Tuning a nanobody against a DUF1440 protein

The target is a DUF1440 domain-containing protein from Hymenobacteraceae: MKTKLKKQKKKYKDRGQNSIWQALGSGLAGAVAVTLIHETARRFIPDAPRMDVLGMRAIAKGMYKLDEQPPEANELFNWSIIGDLVSNTLYYSIGANGQQPWVKGTLLGSLAGIGGVVLPGPMGLGEEPSGRTPQTKAMTIAWYLLGGLVTAATAQAISQTNRNHRMPEDWAM

The binder starts as this nanobody, numbered sequentially rather than by an antibody scheme: EVQLVESGGGVVQPGGSLRLSCVASRIFGDLYIIAWYRQTPGNQRDWLATILDEDFIVYADSVKGRFTVSRDNAKNTVYLQMNSLRPEDTALYYCRDISNNYWGQGTLVTVSS

Nothing here was measured; all structures and effects on binding are a model's predictions.

What does D30P, in the binder's CDR1, do? It is predicted to boost binding. D30 forms a salt bridge with target R132 but also sits near the negative charge of target E128. Proline rests against R132, and binder Y32 gains packing and a hydrogen bond to the backbone of E128. Relief from repulsion plausibly outweighs the lost salt bridge. This variant becomes the working design.

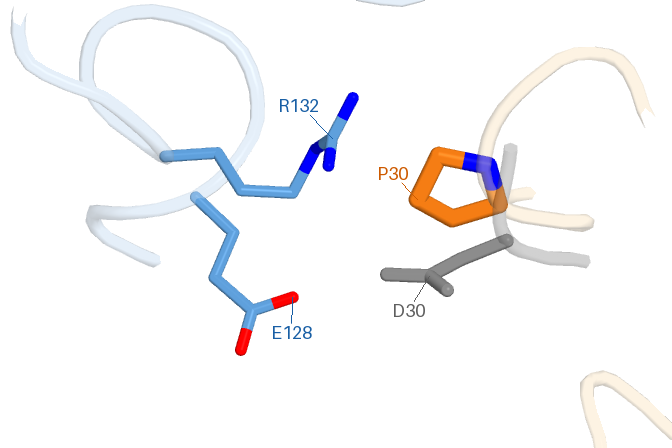
D30P beside target E128 and R132, with the old side chain gray, the new one orange and target residues blue. Each close-up shows one of several predicted models, with close polar atoms joined by dashes; the discussion ignores those that don't recur across predictions.

How do I33V in CDR1 and N100D in CDR3 fare together? Predicted affinity is higher, and both are carried forward. The smaller valine keeps isoleucine's contacts with target V53 and M56, while aspartate turns a hydrogen bond with target R42 into a salt bridge. Binder D97 also pairs with target R50. Better charge matching is a reasonable explanation, though neither mutation can be credited alone.

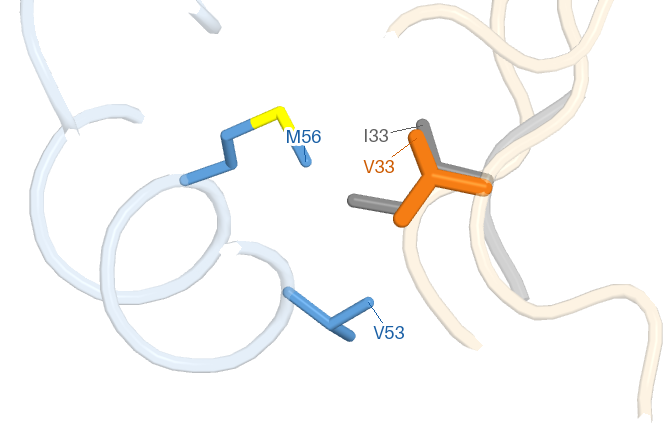
I33V with target V53 and M56.

What about L52Q in CDR2? The result is a large predicted loss. Leucine lies against target M56, and its backbone hydrogen-bonds to target R57. Glutamine contacts target V53 and R57 and still makes a hydrogen bond, but leaves M56, while binder Y32 loses some packing. A polar amide seems a poor substitute for leucine on this greasy patch, so L52 stays.

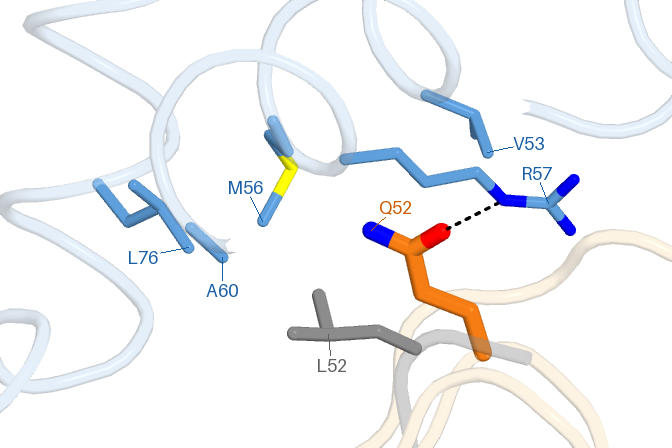
L52Q among target V53, M56, R57, A60 and L76.

Suppose CDR1 takes both F28W and P30I? This variant is a poorer predicted binder and is dropped. F28 lies across target F44, I45 and P46, whereas the larger tryptophan finds no stable contact. Isoleucine touches target R132 as proline does. The lost packing is the visible difference, but giving up proline's rigidity could also matter.

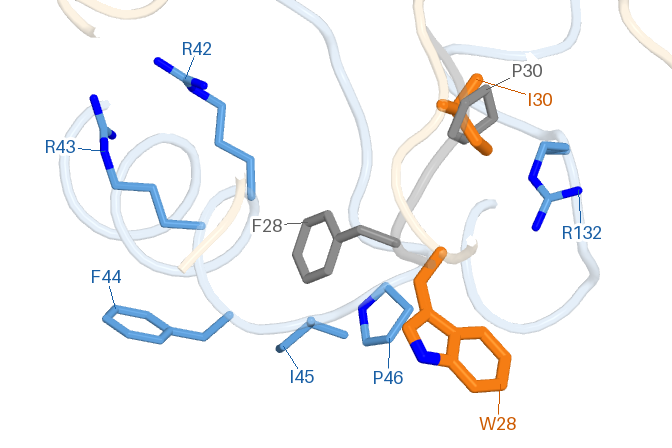
F28W and P30I with target residues R42 through P46 and R132.

How does F56E in CDR2 turn out? The calculation disfavors it, and F56 is retained. The ring packs against target A60, K61 and Y64; glutamate instead makes salt bridges with target K61 and K65. The binder's CDR3 also loses two links to target R50. Exposed salt bridges compete with water, and these probably cannot repay the loss of aromatic packing.

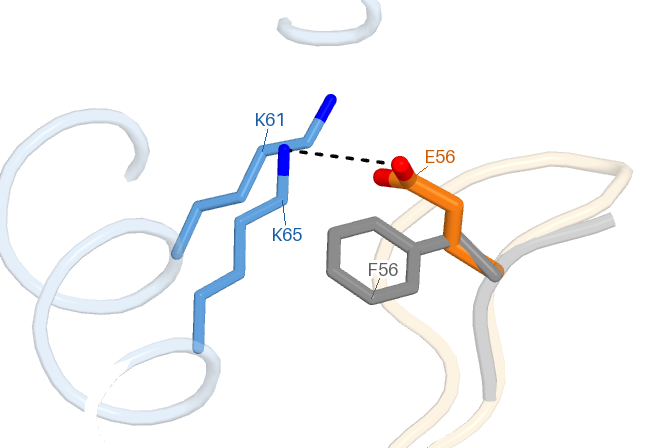
F56E near target K61 and K65, with the old binder laid onto the new pose.

What follows from pairing D53L with I57L in CDR2? Predicted affinity is about the same, and neither is adopted. L53 still leans on target R57 but cannot keep aspartate's salt bridge, and binder position 57 only grazes target Y64 with either side chain. New contacts elsewhere, including a hydrogen bond from binder Y37 to target E72, may offset the losses.

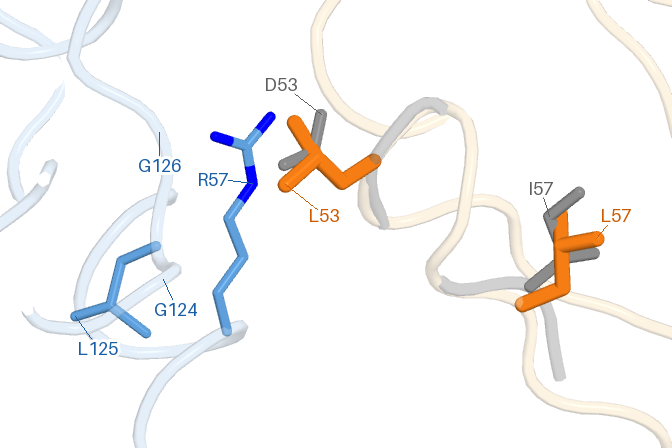
D53L and I57L with target R57, G124, L125 and G126.

And G29Y in CDR1? It is predicted to diminish binding, so glycine remains. Glycine just brushes target P46 and R132, and tyrosine manages only a glancing contact with target R50. Binder F28 also slips off target F44 and I45. The bulky ring may disturb the loop while adding little of its own.

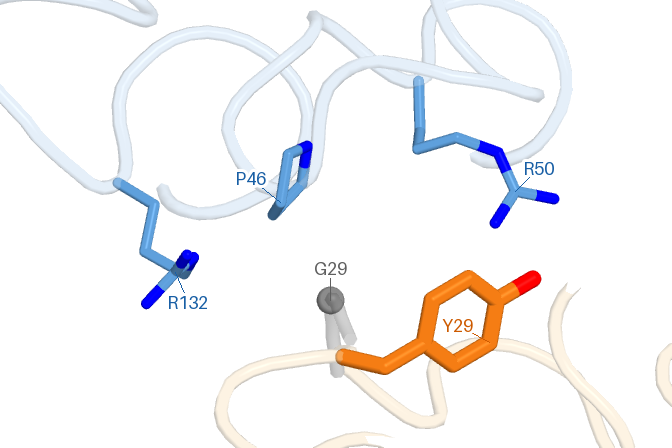
G29Y with target P46, R50 and R132.

What comes of A35I, at the end of CDR1? It brings a predicted gain and joins the working design. Alanine scarcely reaches target A73, while isoleucine packs against it. Binder T50 now meets A73 too, and framework W47 meets target P71, although the salt bridge from binder D97 to target R50 goes. The larger nonpolar side chain probably fills a gap.

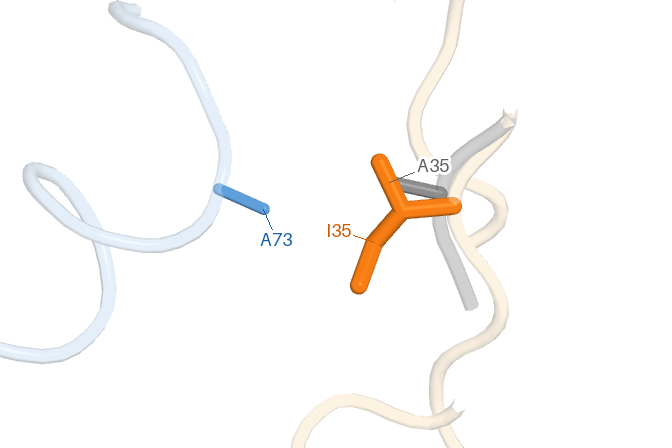
A35I beside target A73.

Where does L52F leave the design? Predicted affinity is lower, and leucine is kept. In the working design, L52 touches target M56, R57 and L76. Phenylalanine preserves the backbone hydrogen bond and the L76 contact and reaches target A60, but no longer packs against M56 or R57. This suggests that shape matters here as well as hydrophobicity.

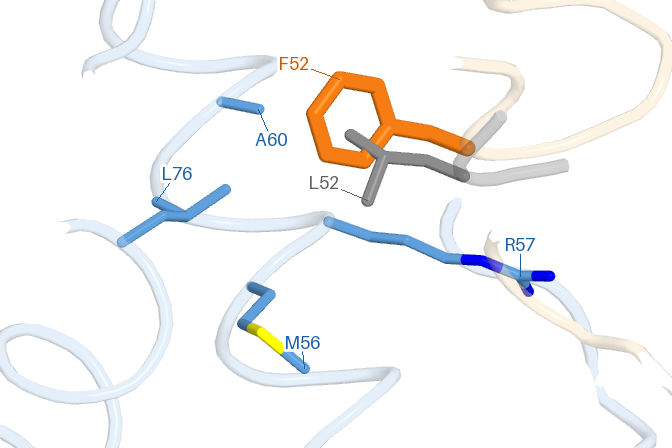
L52F among target M56, R57, A60 and L76.

What is the effect of G29A? There is no clear predicted gain or loss, and the working design stands. The added methyl group firms up glycine's faint contact with target P46. The loop apparently accommodates a small side chain more easily than tyrosine, without profiting from it.

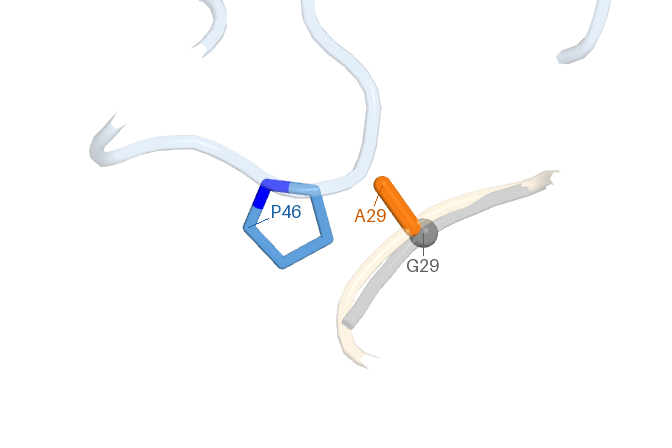
G29A next to target P46.

How does P30Y compare? It is about an equal predicted binder, so proline stays. Tyrosine takes over the packing against target R132, and binder Y32 gains a hydrogen bond to that arginine. That two such different neutral residues perform alike fits the idea that removing aspartate's charge is what helps at this position.

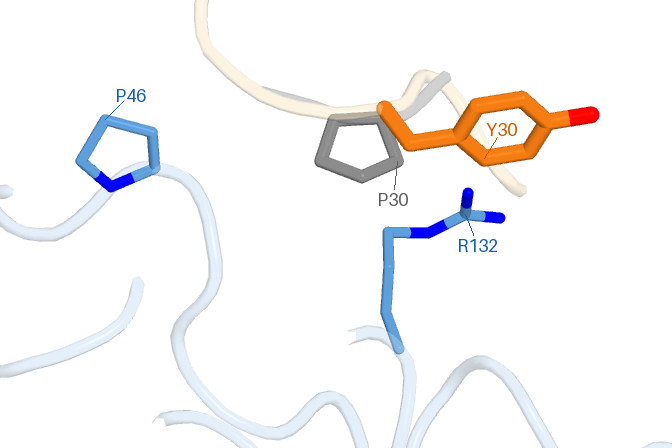
P30Y with target P46 and R132.

What happens with F28S? Predicted binding hardly moves, and the mutation is not taken up. Phenylalanine spans target R43, F44, I45 and P46, while serine merely skims P46. The contacts do not explain this tolerance. It does suggest that lost F28 packing alone cannot account for the earlier results with G29Y or with F28W and P30I.

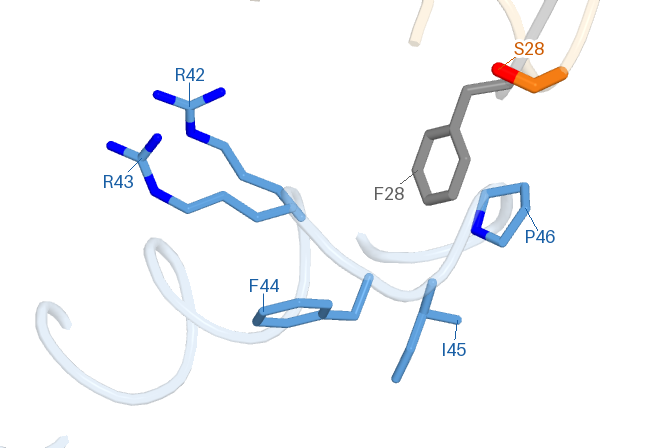
F28S alongside target residues R42 through P46.

How does the design respond to L52H? The calculation strongly disfavors it, and L52 stays again. Histidine keeps the packing and backbone hydrogen bond with target R57 but loses target M56 and L76. Binder V33, I35 and W47 each lose a contact too. As with glutamine, a more polar residue here seems to unsettle the surrounding interface.

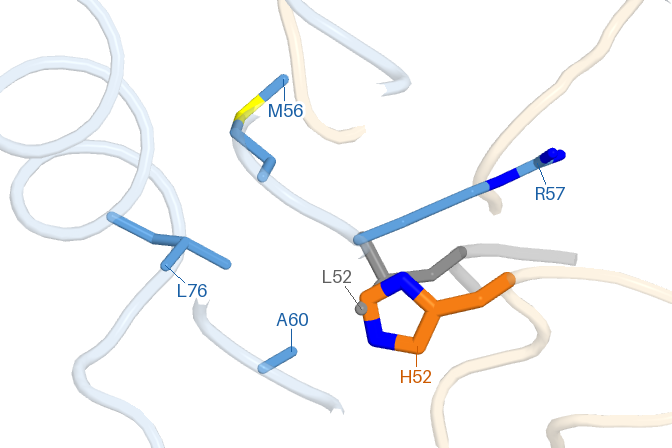
L52H among target M56, R57, A60 and L76.

What of L31I in CDR1? Predicted affinity is essentially unchanged, and so the working design keeps leucine. Neither side chain holds a lasting contact with the target, which probably explains why exchanging these isomers matters so little.

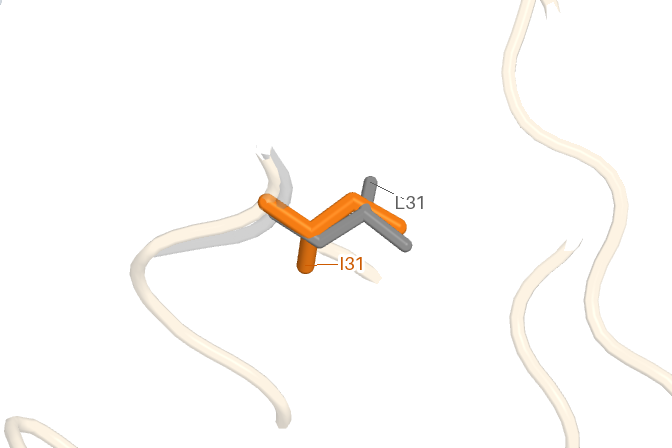
L31I, with no target residue close enough to be drawn.

What does S99D do in CDR3? The calculation has no real preference, and serine is retained. Its hydrogen bond to target R50 gives way to salt bridges with target R42 and R50, but the aspartate also lands near target D52. That repulsion, along with binder I98 losing its packing on target M56 and F77, may cancel the benefit.

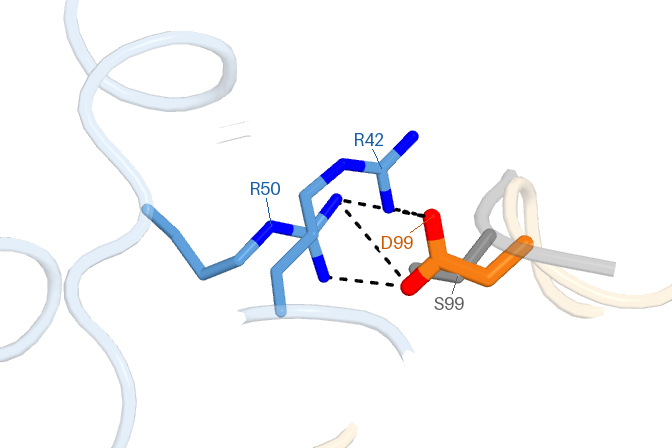
S99D with target R42 and R50.

The best design overall carries D30P, I33V, A35I and N100D, and is a far better predicted binder than the start, with a confidently modelled interface: EVQLVESGGGVVQPGGSLRLSCVASRIFGPLYVIIWYRQTPGNQRDWLATILDEDFIVYADSVKGRFTVSRDNAKNTVYLQMNSLRPEDTALYYCRDISDNYWGQGTLVTVSS

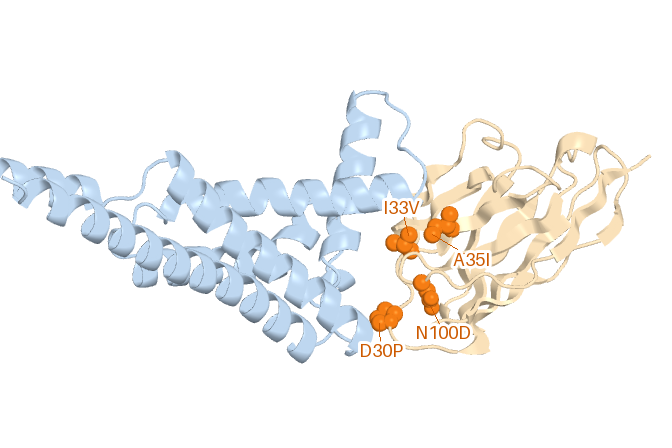
The final complex, with the target pale blue, the binder pale orange and side chains that differ from the start as orange spheres.

For this target, the predictions favor well-fitted nonpolar side chains at three binder positions: leucine at 52 against target M56, R57 and L76; phenylalanine at 56 against target A60, K61 and Y64; and isoleucine at 35 against target A73. Binder Y32 and I98 also pack broadly, though neither is mutated here. Valine at binder position 33 and aspartate at 100 are favored as a pair, but the D100 salt bridge is not among the final design's contacts.

In the binder's CDR1, the predictions favor a neutral residue such as proline or tyrosine at 30 and a small one at 29, while the ring at 28 appears dispensable. They argue against polar or aromatic replacements at 52, glutamate at 56 and bulk at 29. Before counting on a salt bridge, check its neighbors: an acid that reaches a target arginine but also approaches target E128 or D52 brings no predicted advantage.